User: A lone tyrosine stands among the leucines and arginines of this site on the bacterial 3-isopropylmalate dehydratase small subunit. What does a minibinder need there?

Target: MIVRGRVQRFGADINTDYIIAAQHKAASLDVARMARHTFEDIDPGFVDRVQAGDVVVAGPNFGCGSSRETAPRVLQACGISAVVAPTYGRIFFRNAINVGLPVIECDTTGIEQDDVIEIDVEHGRVTVEERGLQRTATPLPDVMRALLEAGGLANYLRRHGDLVLPSSDRINN

Starting binder: DRKEVKIRVRKKGTDEVDFILIRAPPEPIRIFLRWVRRLRGTPLYTETLLELASDFGPNHDVEVV

Structure prediction before any mutation:
Amino acid sequence: MIVRGRVQRFGADINTDYIIAAQHKAASLDVARMARHTFEDIDPGFVDRVQAGDVVVAGPNFGCGSSRETAPRVLQACGISAVVAPTYGRIFFRNAINVGLPVIECDTTGIEQDDVIEIDVEHGRVTVEERGLQRTATPLPDVMRALLEAGGLANYLRRHGDLVLPSSDRINN
Amino acid sequence: DRKEVKIRVRKKGTDEVDFILIRAPPEPIRIFLRWVRRLRGTPLYTETLLELASDFGPNHDVEVV
Repeated sequence: MIVRGRVQRFGADINTDYIIAAQHKAASLDVARMARHTFEDIDPGFVDRVQAGDVVVAGPNFGCGSSRETAPRVLQACGISAVVAPTYGRIFFRNAINVGLPVIECDTTGIEQDDVIEIDVEHGRVTVEERGLQRTATPLPDVMRALLEAGGLANYLRRHGDLVLPSSDRINN
Repeated sequence: DRKEVKIRVRKKGTDEVDFILIRAPPEPIRIFLRWVRRLRGTPLYTETLLELASDFGPNHDVEVV
């Protein structure tokens, strides 16, 4: 699984409230509508600049704070193909894997806005050819890679299983 | 060798209850249950189960049973 895209650069301690503020979540459950407000408090130009396939590259502790469960879906709806940061909020990391958003644990020093980044998720390689940068990411466990390749937890089960409509016998269980 | 996930689906504001069963090999079932249980008590738990129960829409309560 190779991810290649243009870097959208952010700093450290990117709280999930910066990804999507609570007032926008309360105003709509529509993820596509929420995505129009992504990062608006810290980067108001982001939604106009972002292109499908772009990669968020950030400093430590990405997705910290009060854990907006929709934050990874909002990033996906903007067209973000992966996040690269040296560390993550634990709940955000889990929620990203659950929805099939690759989250890469790697040193991001020296990677800048509009760089082209390439991520080999299977081998844990992060490359920025124009900067001569190649770094090794923290390996993802095989199960997390399988969830990401399936496009999330629901899709993972759907690919391996069959929907069986309940019979009267199964309803009584 | 197959196991199943059973999801109870209840239409909000009613006593209408349906079940969805998904059969899969044991390992996918074990992985799914391990991960979905971490989401219990969050909106993402409901969203994940509703993705599997896509015919029922967001006006339903869902639970792994």

Model: Every structure here is predicted, and every binding outcome is computed from those models rather than measured. Each variant carries substitutions in the binder and is compared with the parent, the best design so far.

User: Binder W35 nestles among target R94, I97, M144, L147 and L153, while T42 touches target E69. Is W35F/T42S favourable?

Model: No, it is predicted to be unfavourable, and no reliable pose emerges. The smaller phenylalanine may underfill this largely hydrophobic pocket, though its effect isn't isolated.

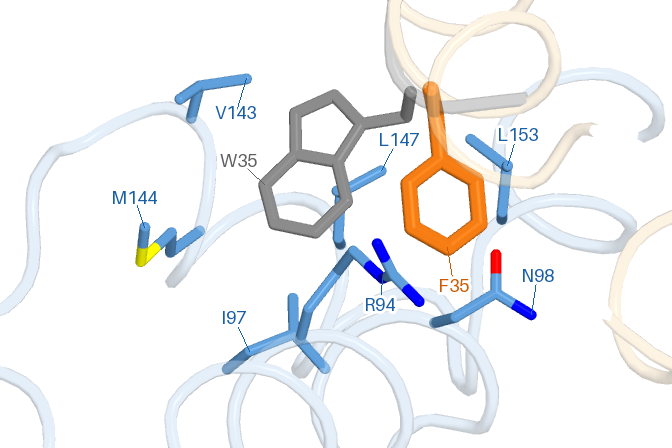
W35F overlaid on the parent's pose near target R94, M144 and L153, with the old side chain gray, the new orange and target residues blue. In every panel, a dashed line is a polar contact in that particular model; some don't hold up in repeat predictions, and the text doesn't count them.

User: Binder R23 pairs with target D162's backbone, and E47 and E51 both form salt bridges with target R73. Does R23K/E47P/E51R weaken or strengthen binding?

Model: It greatly weakens predicted binding, leaving the placement uncertain. Proline probably disturbs the binder's second helix, and the new arginine may repel target R73.

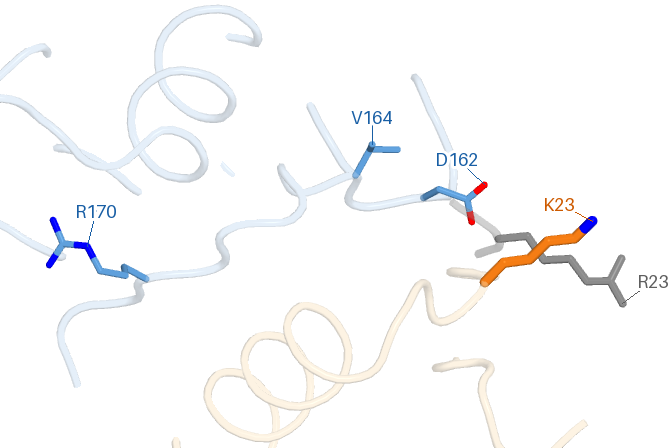
R23K beside target D162, V164 and R170.

User: Binder A24 grazes target L157, H160 and G161, E47 pairs with target R73, and T48 hydrogen-bonds to target N98. How would you classify A24V/E47N/T48A?

Model: As strongly affinity-reducing in the prediction, with no dependable pose. Losing both the acid's charge and threonine's packing against target L153 and A154 could explain it.

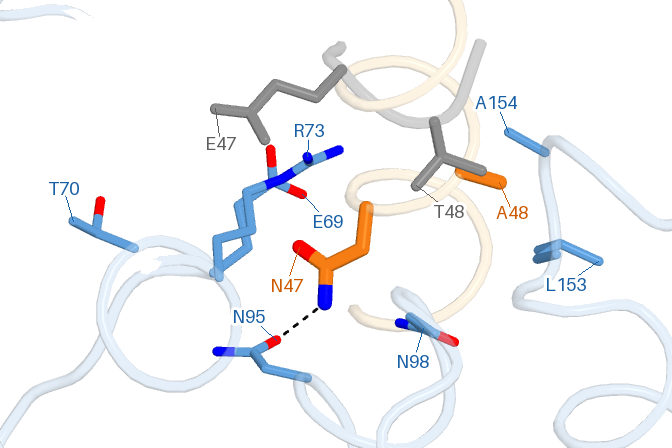
T48A and E47N near target R73, N98, L153 and A154.

User: Binder R2 forms a salt bridge with target D162, as E51 does with target R73. Is binding up, down or flat after R2K/E51N?

Model: Predicted binding is far down. Lysine keeps the charge but may miss arginine's pairing geometry, and asparagine gives up a charge. Without a trustworthy pose, the cause stays open.

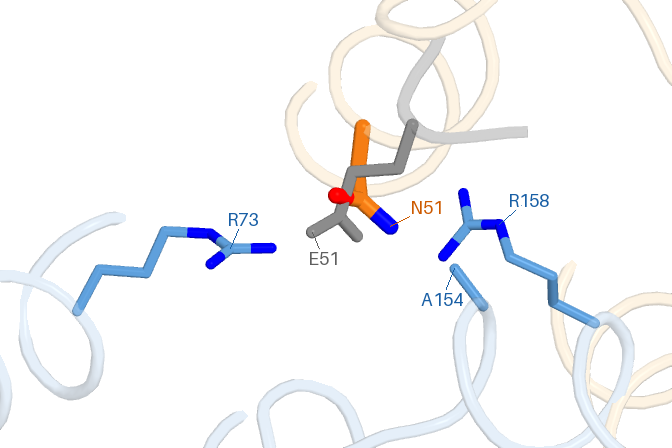
E51N overlaid on the parent's pose near target R73, A154 and R158.

User: Binder F19 rests on target I171, and T42 on target E69. True or false: F19D/T42S costs some binding.

Model: False; it gains predicted binding and becomes the parent. Binder S42 hydrogen-bonds to target E69, while D19 only brushes target P166. The new bond may outweigh the lost packing, but neither substitution earns the credit alone.

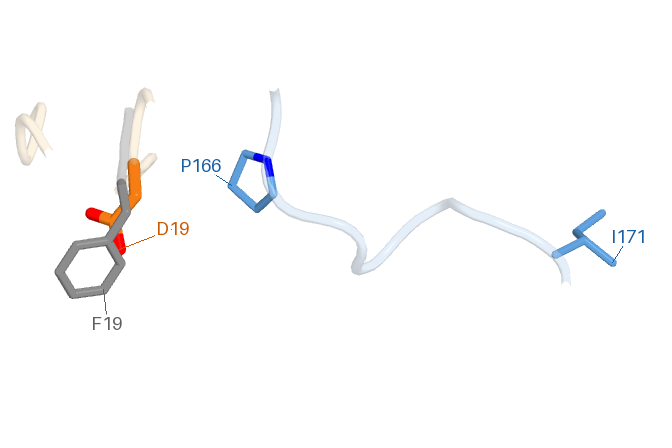
F19D beside target P166 and I171.

User: Binder I22 lies against target L157, G161 and L163, L39 touches target N98, and S42 has that hydrogen bond. Is the effect of I22V/L39T/S42D positive, negative or null?

Model: Negative, by prediction. Binder D42 gains a salt bridge with target R94, but V22 keeps only target L163, and T39 just skims R94. Binder W35 also loses target I97 and M144, suggesting that looser packing outweighs the new charge pair.

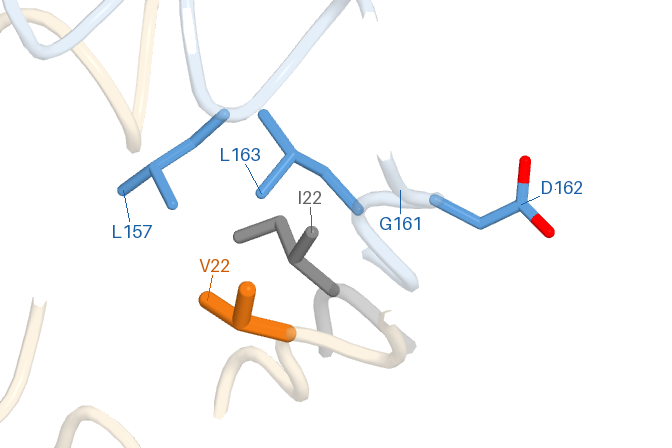
I22V beside target L157, G161 and L163.

User: Binder D19 brushes target P166, L21 pairs with target V164's backbone, and E51 contacts target R73, A154 and R158. Is D19V/L21I/E51Q a favourable change?

Model: No, it is modelled as highly unfavourable, with no settled pose. Valine and isoleucine normally suit strands, and although glutamine loses a charge, the contacts offer no clear explanation.

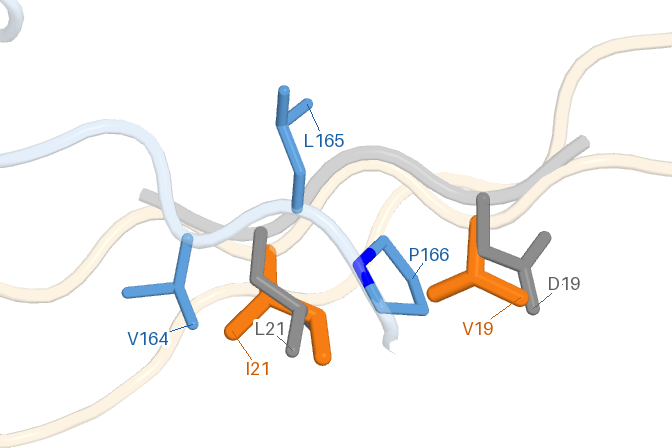
L21I and D19V near target V164, L165 and P166.

User: Binder F32 presses on target L153 and L157, while P43 lightly touches target E69 and T70. Does F32W/P43Q weaken or strengthen binding?

Model: It sharply weakens computed binding, and the new contacts are unresolved. Tryptophan may be too bulky here, or proline may help start the second helix.

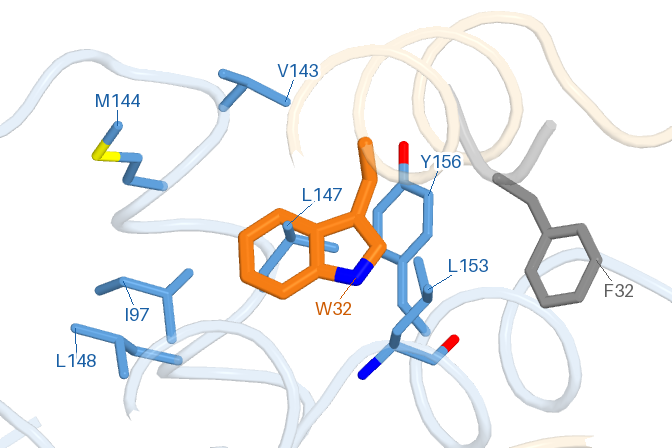
F32W overlaid on the parent's pose near target L147, L153 and Y156.

User: Binder I22 meets target L157, G161 and L163, and I31 meets target V143 and the tyrosine, Y156. How would you classify I22E/I31L?

Model: As strongly affinity-reducing in the model, without a credible pose. Burying glutamate against leucines seems a likelier problem than the conservative I31L.

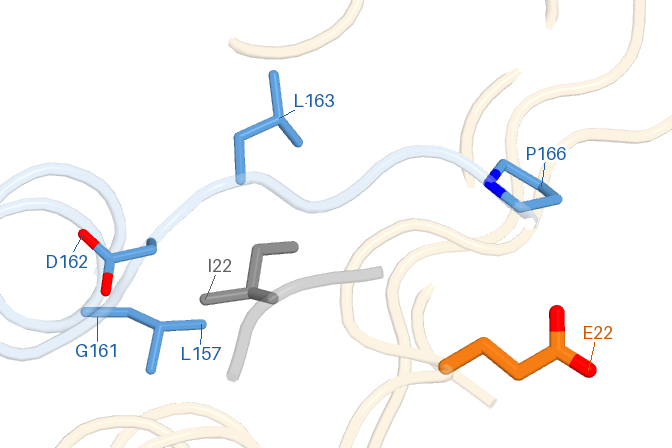
I22E overlaid on the parent's pose near target L157, G161 and L163.

User: Binder L44 touches target T70 and N95, and L52 touches target A154 and L157. Up, down or flat after L44R/L52Y?

Model: Predicted binding is steeply down, with the placement uncertain. Arginine brings charge to a packing position, and tyrosine may bury an unpaired hydroxyl. Either could be responsible.

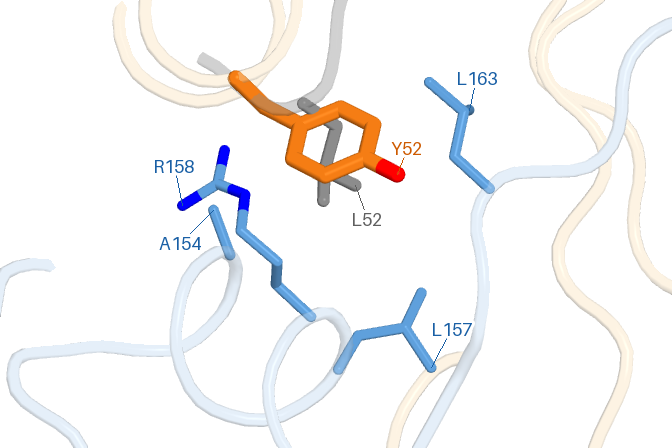
L52Y overlaid on the parent's pose near target A154, L157, R158 and L163.

User: Binder I31 sits against target V143 and Y156, while E51 contacts target R73, A154 and R158. True or false: I31T/E51N costs some binding.

Model: False; modelled binding improves, making this the parent. Binder T31 keeps both partners. N51 trades the salt bridge for an added hydrogen bond to target R158. Binder W35 and R38 gain packing on target R94, though T48 loses its bond to target N98. E51N therefore looks tolerable, so the R2K/E51N loss may reflect R2K or the different parent.

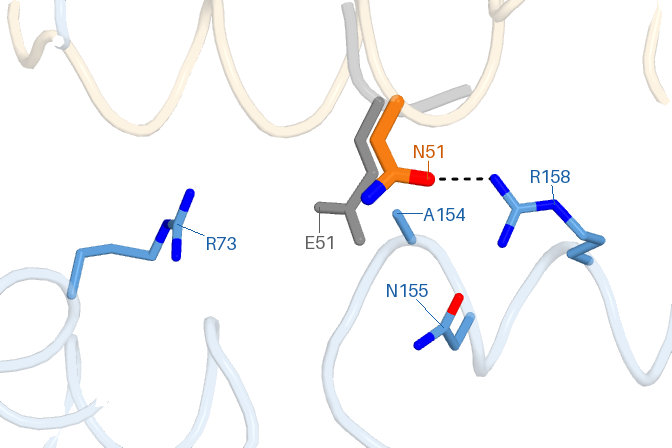
E51N beside target R73, A154, N155 and R158.

User: Binder L21 pairs with and leans on target V164, T31 touches target V143 and Y156, and L52 touches target A154 and L157. Is the effect of L21S/T31I/L52F positive, negative or null?

Model: Positive in the prediction, and all three carry forward. Binder F52 extends its reach to target R158 and L163, S21 keeps the backbone bond, and the restored I31 keeps the same partners. Binder D18 and F56 also settle against target P166. The phenyl ring plausibly fills spare room, though it isn't tested alone.

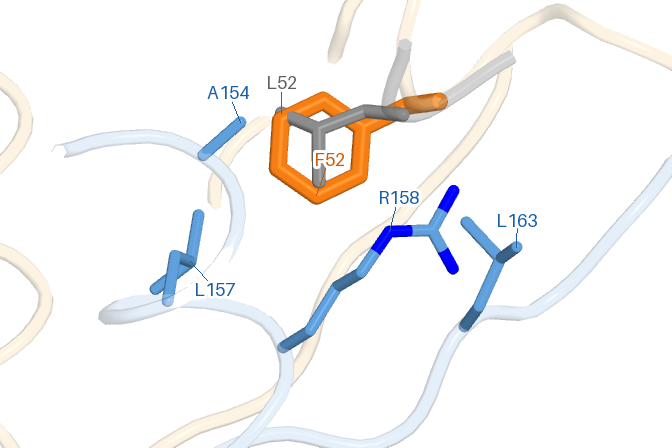
L52F beside target A154, L157, R158 and L163.

User: Binder I20 lies on target L163 and L165, and F52 occupies that patch. Does I20L/F52N weaken or strengthen binding?

Model: It is expected to weaken binding greatly, and no reliable pose results. Small, polar asparagine probably cannot replace the ring's hydrophobic packing, and I20L may contribute.

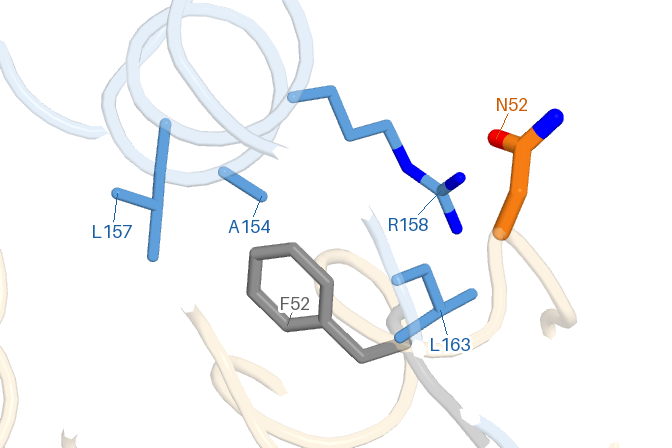
F52N overlaid on the parent's pose near target A154, L157, R158 and L163.

User: Binder V17 just reaches target R170, and A24 grazes target L157, H160 and G161. How would you classify V17E/A24D?

Model: As strongly affinity-reducing by prediction, with the contacts unresolved. Light contact need not mean free space: aspartate may crowd the target backbone near G161 and be partly cut off from water.

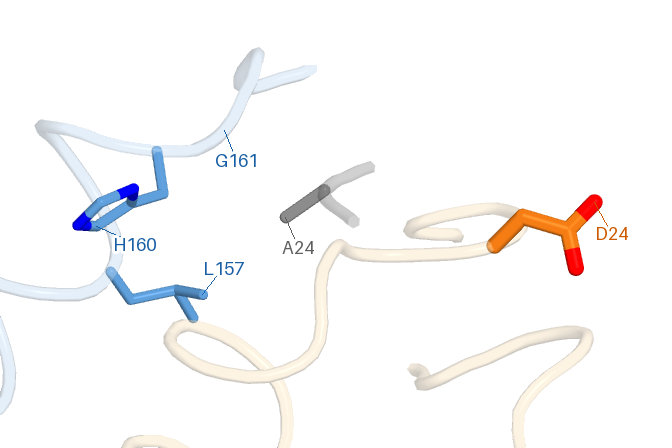
A24D overlaid on the parent's pose near target L157, H160 and G161.

User: Binder D19 skims target V164 and P166, L39 touches target N98, and T48 rests on target L153 and A154. Up, down or flat after D19R/L39M/T48N?

Model: Computed binding is far down, with no dependable pose. Asparagine may fit that nonpolar surface less well than threonine with its methyl group, but the substitutions can't be separated.

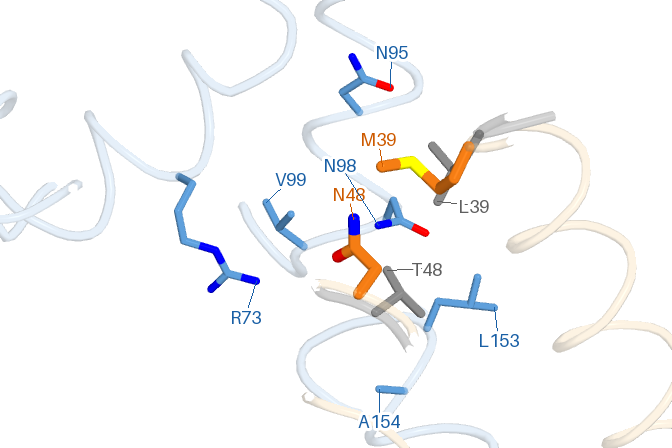
T48N and L39M overlaid on the parent's pose near target N98, L153 and A154.

User: Binder L44 sits against target N95 and V99, while D55 brushes target L165 and I171. True or false: L44A/D55E costs some binding.

Model: True; much predicted binding is lost, and the placement is uncertain. Alanine probably leaves a gap where leucine packs, although D55E may also matter.

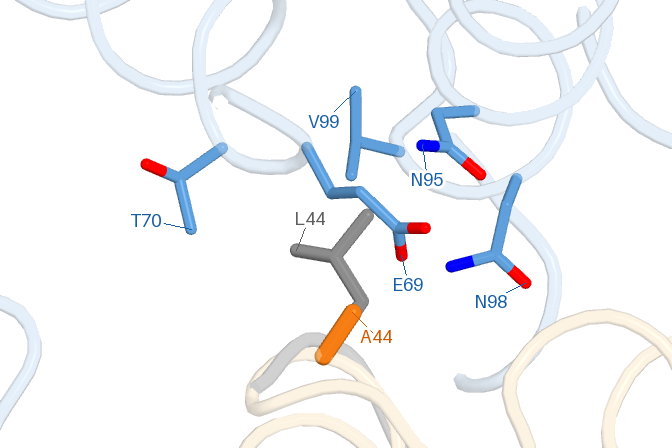
L44A overlaid on the parent's pose near target T70, N95 and V99.

User: Which design is best overall?

Model: The one carrying F19D/L21S/T42S/E51N/L52F, predicted to bind far better than the start, with a confidently modelled interface.

Its sequence: DRKEVKIRVRKKGTDEVDDISIRAPPEPIRIFLRWVRRLRGSPLYTETLLNFASDFGPNHDVEVV

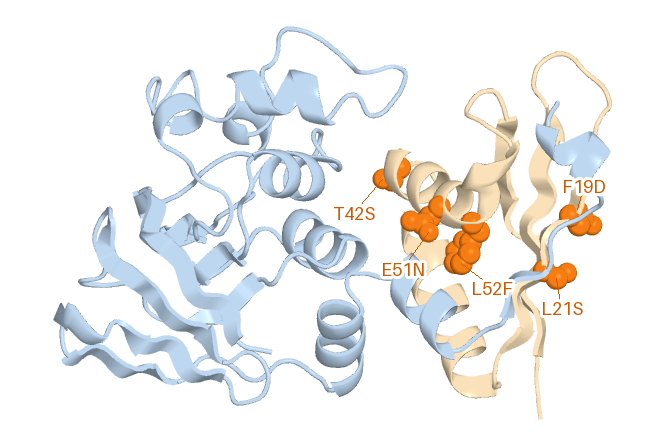
The final complex, with the target pale blue, the binder pale orange and side chains that differ from the start as orange spheres.

User: What does this target want from a binder?

Model: The predictions favour a closely fitted hydrophobic core. Binder W35 fills the pocket around target I97, M144 and L147, while binder I20, I22, F32 and F52 cover target L153, L157 and L163. Binder L44 and T48 extend that packing, and position 31 accepts isoleucine or threonine against target Y156. Binder positions 21 and 23 pair with target V164 and D162 through the backbone, so serine can serve at 21.

Around the core, they favour polar partners: binder R2 with target D162, S42 with target E69, E47 with target R73, and N51 with target R158.

They argue against shrinking binder I22, W35 or L44, enlarging F32, adding charge at 22, 24 or 44, placing proline at 47, or putting a polar group at 52. Because the substitutions come in combinations, each of these preferences remains an inference.